User: The target is an ANTAR domain-containing protein from Pseudomonadota.

Target sequence: MEDATMNLQRTIDIARTAARLGEPGPLSTGEALTAALVLNRHDWLAEMGYTIAQALDRIDSDTAQHLRDAERVLRLEVP

Starting binder: SEEEITKAALERFFDLAENFFKNQLEEMREKGELSPEKEREHYEKYLKHLPEGSKRMLKIIERKLKERRAAQ

Backbone model:
């Protein structure tokens, strides 16, 4: 099973998809929280009933490890 | 490493907390609900609660690392 190296790319892909859709609705809860945390979408967190800490608690530690890098990558792609 | 995971999660928590604070100020400004007094009150509230959020985040990080070790 590939894990750490794929987790960054998966994190980026999940967030990129959510950004293009403009909403988290089609994603699983874990994916939607991941996207919200990468994209700074506090409104999505509130809609799902999560604080920042609760959302970070809900996702896997490996995913949490990549959130900052994913945000940086997407910030360069999506103004 | 566990140190890298702890640092990354904690730094992202602070990034998000600061972004949330700024977004709330902008929403108040857009609604015409922001005065100098309310802006100061909002900033003071943010600074007052940040240490507690940090403590909760550290507990969460410790639990996640324990779960990661148990999964190995």
């Amino acid at each position: 099973m590939e894990d750490a190296t794929m987790n960054l790319q998966r994190t980026i892909d999940i967030a990129r998809t959510a950004a293009r859709l403009g909403e988290p609705g089609p994603l699983s809860t874990g994916e939607a929280l991941t996207a919200a945390l990468v994209l700074n979408r506090h409104d999505w967190l509130a809609e799902m009933g999560y604080t920042i800490a609760q959302a970070l608690d809900r996702i896997d530690s490996d995913t949490a490890q990549h959130l900052r890098d994913a945000e940086r990558v997407l910030r360069l792609e999506v103004p | 490493s566990e140190e890298e995971i702890t640092k990354a999660a904690l730094e992202r928590f602070f990034d998000l907390a600061e972004n949330f604070f700024k977004n709330q100020l902008e929403e108040m400004r857009e609604k015409g609900e922001l005065s100098p007094e309310k802006e100061r009150e909002h900033y003071e509230k943010y600074l007052k609660h940040l240490p507690e959020g940090s403590k909760r985040m550290l507990k969460i990080i410790e639990r996640k690392l324990k779960e990661r070790r148990a999964a190995q």

Advisor: Every structure and effect described here is computed by a predictive model, with no binding measurements behind it.

User: What does I60K do to the starting binder?

Advisor: Predicted affinity falls sharply. Ile60, on the binder's second helix, rests against target Ala53 and Asp57, and with lysine there the binder cannot be placed reliably. The spot probably suits a compact nonpolar side chain better than a long charged one, despite the nearby acid. The starting design remains the current lead.

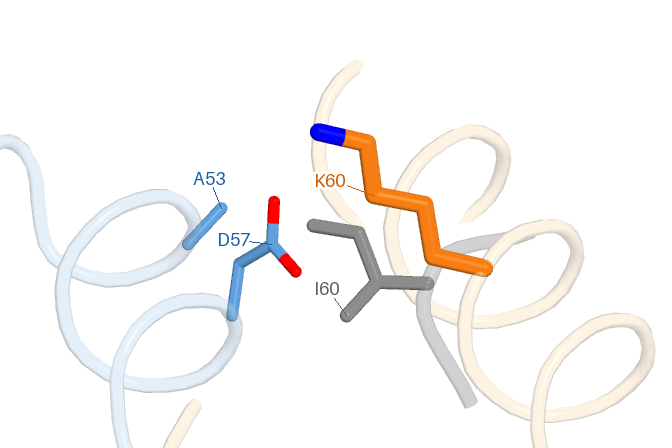
I60K laid onto the earlier pose by target Ala53 and Asp57, with the old side chain gray, the new one orange and target residues blue. Dashes in these pictures mark polar contacts in a single prediction; the text follows the consensus of the predictions, so the two can differ.

User: What about N19Y+G53D?

Advisor: This pair is expected to help greatly and becomes the current lead. On the binder's first helix, Tyr19 hydrogen-bonds to target Glu71, where asparagine met Asn40 and His42. On the second, Gly53 had no lasting contact, whereas Asp53 hydrogen-bonds to target Thr51 and the backbone of Ile52 and Ala53. Those backbone groups begin a helix, a setting that often suits aspartate. The binder also repositions, and neither mutation can be credited alone.

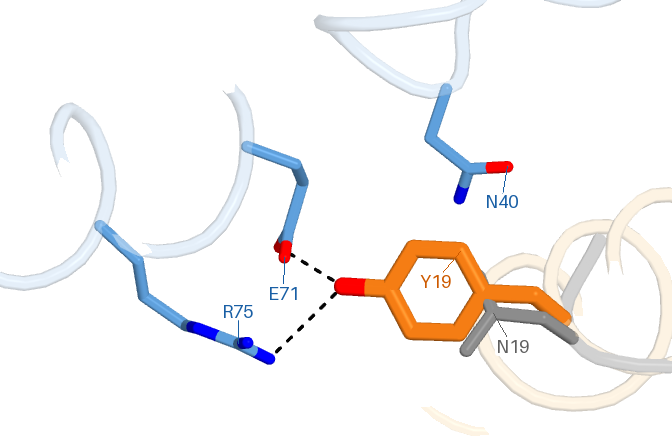
N19Y, with the old binder laid onto the new pose, near target Asn40, Glu71 and Arg75.

User: How does L16H+M57D+R63H compare with that?

Advisor: It is predicted to be severely damaging, and no dependable complex emerges. In the current lead, Leu16 touches target Ile52 and Leu56, Met57 touches target Ala53 and Leu56, and Arg63 forms a salt bridge with target Asp57. Polar groups on that greasy patch and a lost charge pair could both contribute.

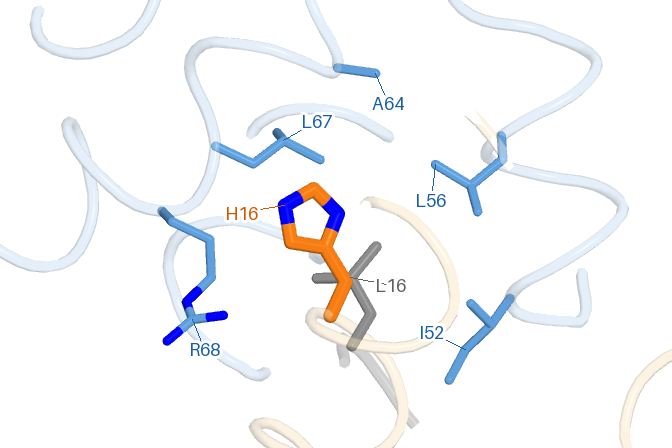
L16H laid onto the earlier pose, among target Ile52, Leu56, Ala64, Leu67 and Arg68.

User: And F13N+D53N?

Advisor: Predicted affinity drops steeply. Binder Phe13 covered target Ile52, Ala53 and Leu56, while asparagine only grazes Leu56 and Asp57. Binder Asn53 keeps none of the aspartate's hydrogen bonds, and the pose moves. Either the aromatic ring or the negative charge may matter, or both.

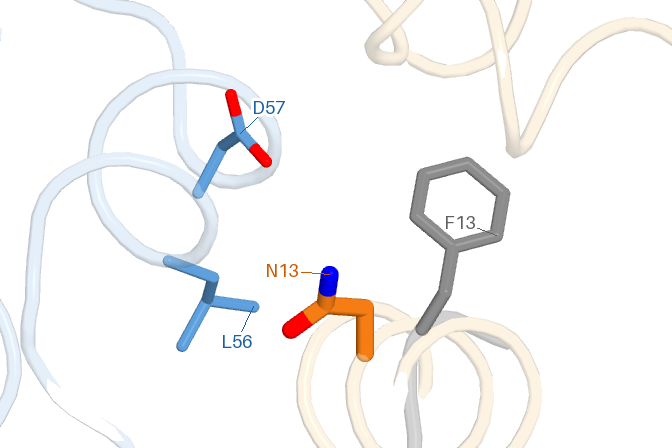
F13N, with the old binder laid onto the new pose, beside target Leu56 and Asp57.

User: What happens with E2D+R12I+N23S?

Advisor: The set is predicted to be tolerated, with affinity about level, so the current lead stays. Binder position 12 trades contact with target Ala64 for Leu56. Binder Ser23 hardly reaches target Asn40, which the asparagine leaned on, and binder position 2 has no stable contact either way.

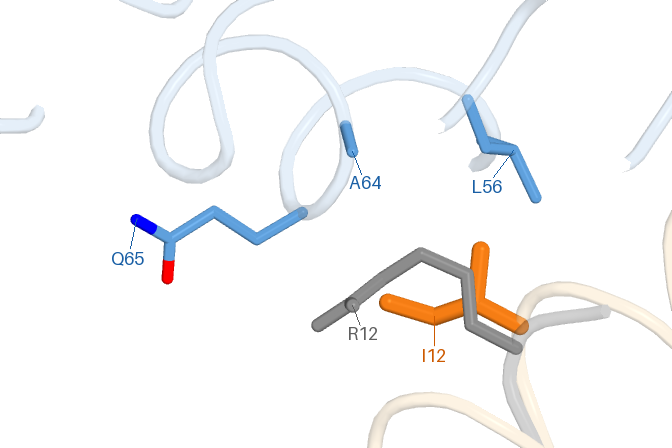
R12I with target Leu56, Ala64 and Gln65.

User: How does F13G+Y19F fare?

Advisor: It is expected to hurt badly, leaving the binding position uncertain. Glycine strips away the binder ring that lay on target Ile52, Ala53 and Leu56, and may loosen the helix too. Binder Phe19 lacks the hydroxyl that tyrosine offered to target Glu71. The trial cannot separate these losses.

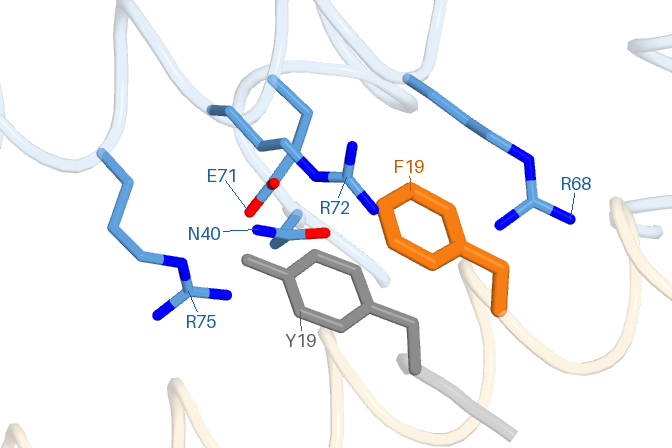
Y19F with target Asn40, Arg68, Glu71, Arg72 and Arg75.

User: What comes of D15E+Y19N+H49E?

Advisor: Predicted affinity falls a long way. Binder Glu15 preserves the salt bridge to target Arg68, and binder position 49 stays out of steady contact. Binder Asn19 gives up the tyrosine's hydrogen bond to target Glu71 and sits against Asn40. The pose also changes, separating binder Leu16 from target Leu56 and binder Phe20 from target Leu37, which may account for some of the cost.

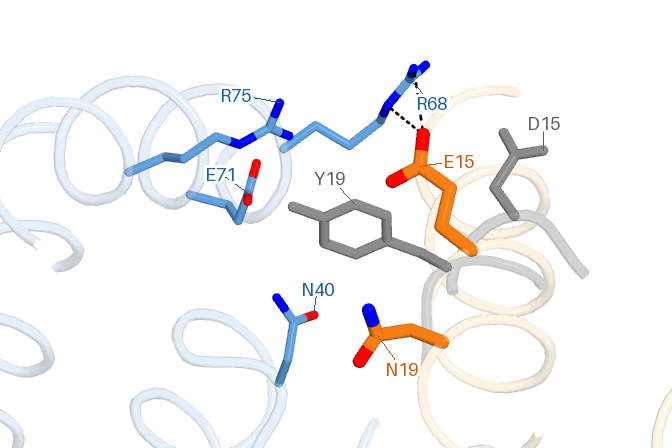
Y19N and D15E with target Asn40, Arg68, Glu71 and Arg75.

User: What does A8E do on its own?

Advisor: It is predicted to be damaging. Neither alanine nor glutamate at this first-helix position holds a target contact, so direct interactions don't explain the result. The binder does settle differently, with its Phe13 and Leu16 both leaving target Ile52.

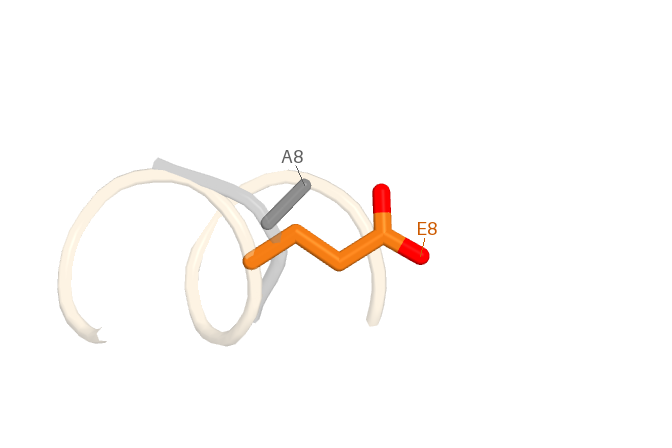
A8E, with the old binder laid onto the new pose and no target residue near enough to draw.

User: And R12H+N23H+R56M?

Advisor: This combination is expected to hurt. The partners are unchanged: binder position 12 meets target Ala64, position 23 meets target Asn40, and position 56 meets target Ala53 and Gln54. The binder loses positive charge, but the contacts offer no clear cause.

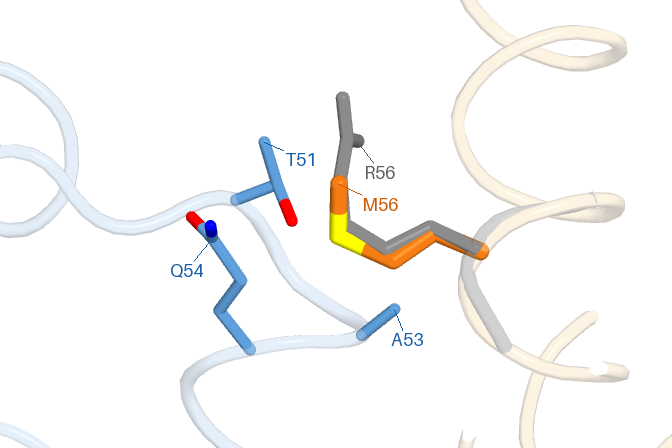
R56M with target Thr51, Ala53 and Gln54.

User: What about R12I alone?

Advisor: Predicted affinity rises, making this the current lead. Binder Arg12 lay against target Ala64, whereas isoleucine reaches target Leu56, plausibly extending the nonpolar cluster of binder Phe13, Leu16 and Met57. The level result for E2D+R12I+N23S now suggests that its other mutations offset this gain.

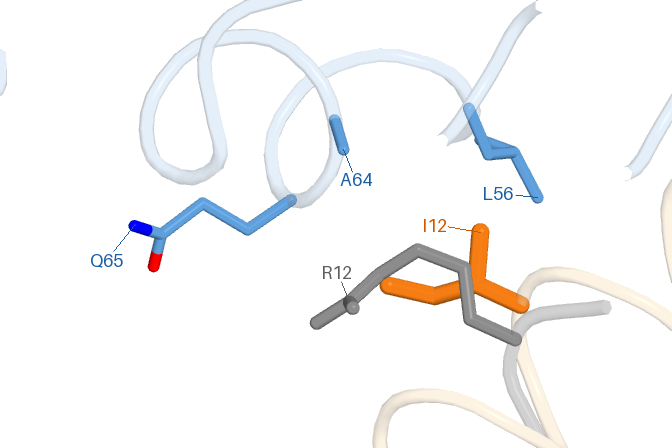
R12I beside target Leu56, Ala64 and Gln65.

User: How does N23A do in that design?

Advisor: It is expected to hurt. Asn23, on the binder's first helix, touches and hydrogen-bonds to target Asn40. Alanine has no side-chain amide and makes only glancing contact, so the lost bond is a likely cost, at least with these neighboring residues.

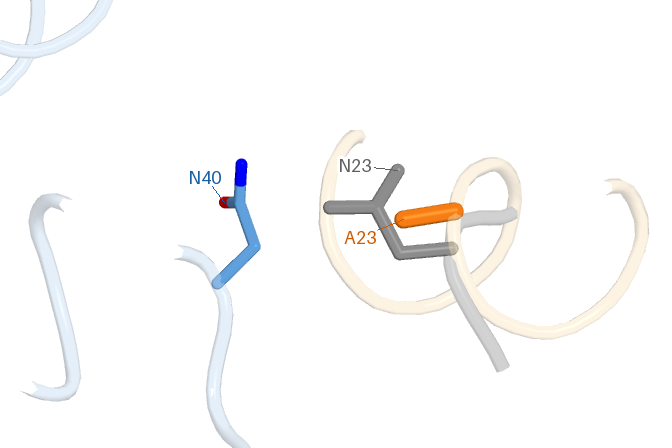
N23A with target Asn40.

User: What is the effect of Q24R+R56E?

Advisor: It is predicted to be highly damaging. Binder Arg24 retains little of the glutamine's contact with target His42. Binder Glu56 gains hydrogen bonds to target Thr51 and Gln54, but binder Asp53 loses its own to target Thr51 and the Ile52 backbone. The neighboring acids may repel each other or compete for one site, so a new hydrogen bond need not be a net gain.

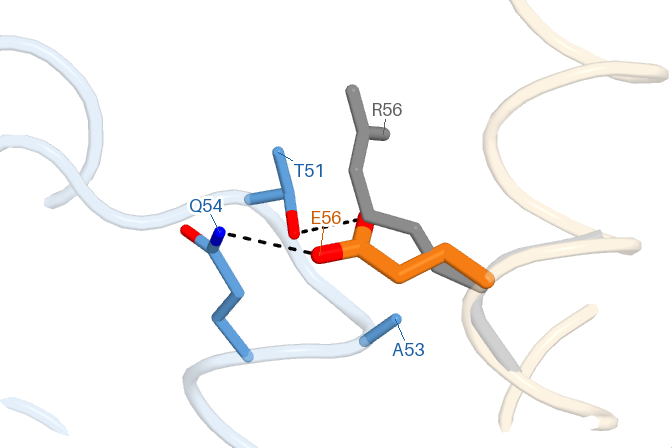
R56E with target Thr51, Ala53 and Gln54.

User: What does A8E do now that the binder has Ile12?

Advisor: Predicted affinity falls sharply. Binder Ala8 has no persistent target contact, and the glutamate variant yields no trustworthy arrangement to inspect. The contacts leave this loss unexplained.

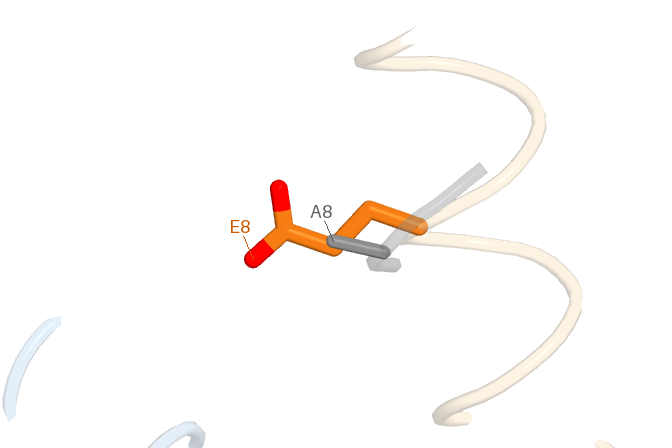
A8E laid onto the earlier pose, with no target residue close enough to show.

User: And D53V+M57V+K64N?

Advisor: These second-helix mutations are expected to hurt greatly, and the complex is no longer modelled with confidence. Valine cannot reproduce binder Asp53's hydrogen bonds around target Thr51. Binder Val57 has less reach than methionine toward target Ala53 and Leu56, and binder Asn64 lacks the charge that paired lysine with target Asp57. Any of these could contribute.

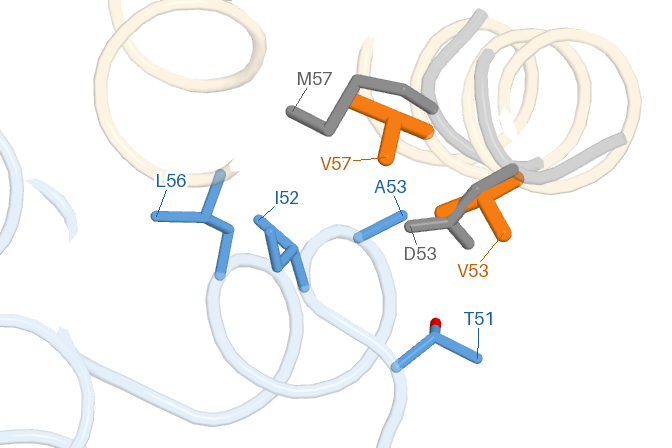
D53V and M57V laid onto the earlier pose, with target Thr51, Ile52, Ala53 and Leu56.

User: How about L16S+F20L+R56H?

Advisor: Predicted affinity plunges, with no reliable placement of the binder. In the current lead, Leu16 contacts target Ile52 and Leu56, Phe20 spreads across target Leu37, Asn40, Arg41, His42, Leu45 and Ile52, and Arg56 lies along target Ala53 and Gln54. Shrinking both nonpolar side chains may leave too little buried surface, though the histidine could also play a part.

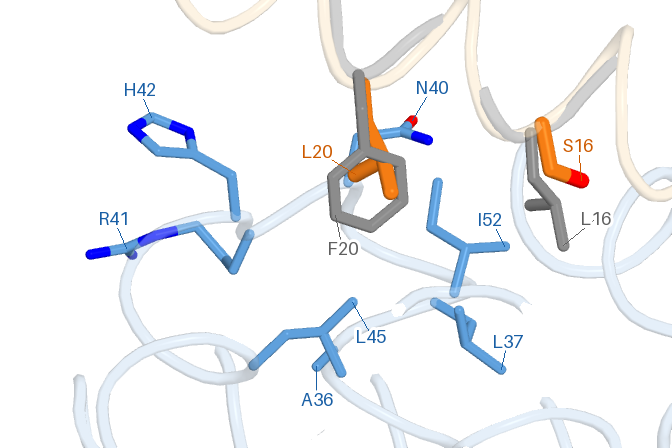
F20L and L16S laid onto the earlier pose, near target Leu37, Asn40, His42, Leu45 and Ile52.

User: What does F20L+R56S+I60E give?

Advisor: It is predicted to be damaging. In an altered pose, binder Leu20 meets target Ile52 and Leu56, and binder Ser56 hydrogen-bonds to target Asp57. Binder Glu60 only brushes target Ser61, perhaps repelled by the target's Asp57, where isoleucine used to rest. The salt bridge from binder Asp15 to target Arg68 also disappears.

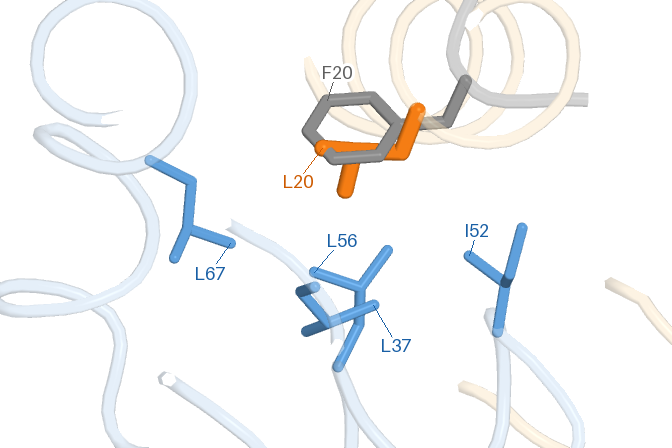
F20L, with the old binder laid onto the new pose, among target Leu37, Ile52, Leu56 and Leu67.

User: And E11D+Y19N+N23A?

Advisor: This set is predicted to be advantageous and becomes the current lead. Binder Tyr19 had come to rest on target Asn40 in the Ile12 design, and Asn19 now hydrogen-bonds to target Glu71. Binder Ala23 loses the bond to target Asn40, while binder position 11 has no steady partner before or after. N23A was unfavorable alone, as was an earlier set containing Y19N, so their effects appear to depend on the surrounding sequence.

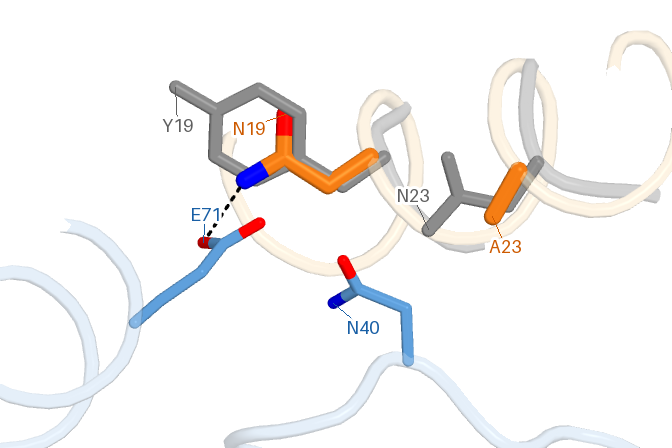
Y19N and N23A with target Asn40 and Glu71.

User: What happens with A8E+F20I+P51K?

Advisor: Predicted affinity rises, and all three mutations enter the current lead. Binder Glu8 now forms a salt bridge with target Arg68, unseen in its earlier trials. Binder Ile20 covers less than phenylalanine but keeps target Asn40, His42 and Ile52. Binder Lys51 makes no lasting contact, though replacing proline may steady the second helix. The gain comes despite binder Asn19 losing its bond to target Glu71 and binder Gln24 leaving target His42, and it cannot be assigned to one mutation.

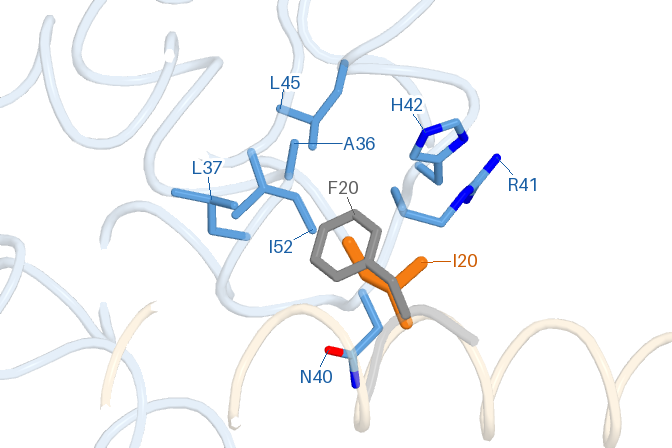
F20I with target Leu37, Asn40, Arg41, His42, Leu45 and Ile52.

User: How does N19H+D53S+M57F fare?

Advisor: It is expected to hurt severely, and no convincing bound arrangement is found. Binder Asn19 only skimmed target Asn40 and Glu71, so the other mutations seem likelier causes. Binder Ser53 lacks the aspartate's charge and reach toward target Thr51 and the adjoining backbone, while a rigid Phe57 may fit target Ala53 and Leu56 less well than flexible methionine.

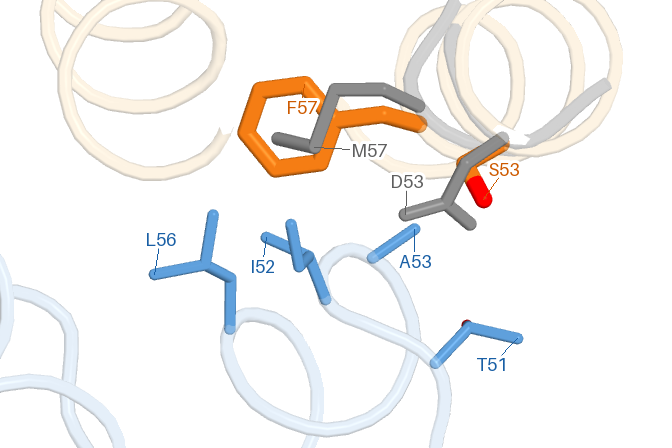
D53S and M57F laid onto the earlier pose, with target Thr51, Ile52, Ala53 and Leu56.

User: Which design ranks highest overall?

Advisor: The one carrying A8E+E11D+R12I+F20I+N23A+P51K+G53D, with binder position 19 back at asparagine. Its predicted affinity is far above that of the start, and its interface is modelled with confidence.

Final sequence: SEEEITKEALDIFFDLAENIFKAQLEEMREKGELSPEKEREHYEKYLKHLKEDSKRMLKIIERKLKERRAAQ

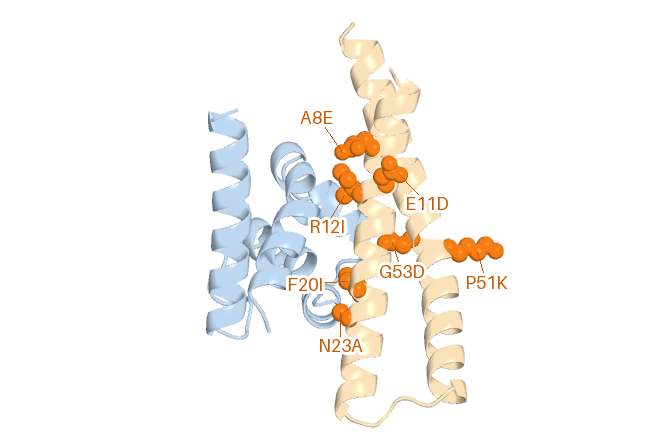
The whole final complex, with the target pale blue, the binder pale orange and side chains that differ from the start as orange spheres.

User: What does this target want from a binder?

Advisor: The predictions favor nonpolar coverage around target Ile52, Ala53 and Leu56, supplied by binder Ile12, Phe13, Leu16, Met57 and Ile60. Single mutations support the isoleucines at 12 and 60, while evidence for the rest comes from combinations. Binder position 20 extends this surface toward target Asn40 and His42, with either isoleucine or phenylalanine.

Around that core, they favor binder Asp53 against target Thr51 and the backbone of Ile52 and Ala53, with binder Arg56 alongside target Gln54. Complementary charges complete the interface: binder Glu8 and Asp15 pair with target Arg68, and binder Arg63 with target Asp57.

On the binder, the predictions argue against charge at 60, small or polar residues at 13 and 16, replacing Asp53 or Met57, and an acid at 56 beside Asp53. Glu8, Asn19 and Ala23 are favored only in certain combinations, so they are best judged together with the rest of the sequence.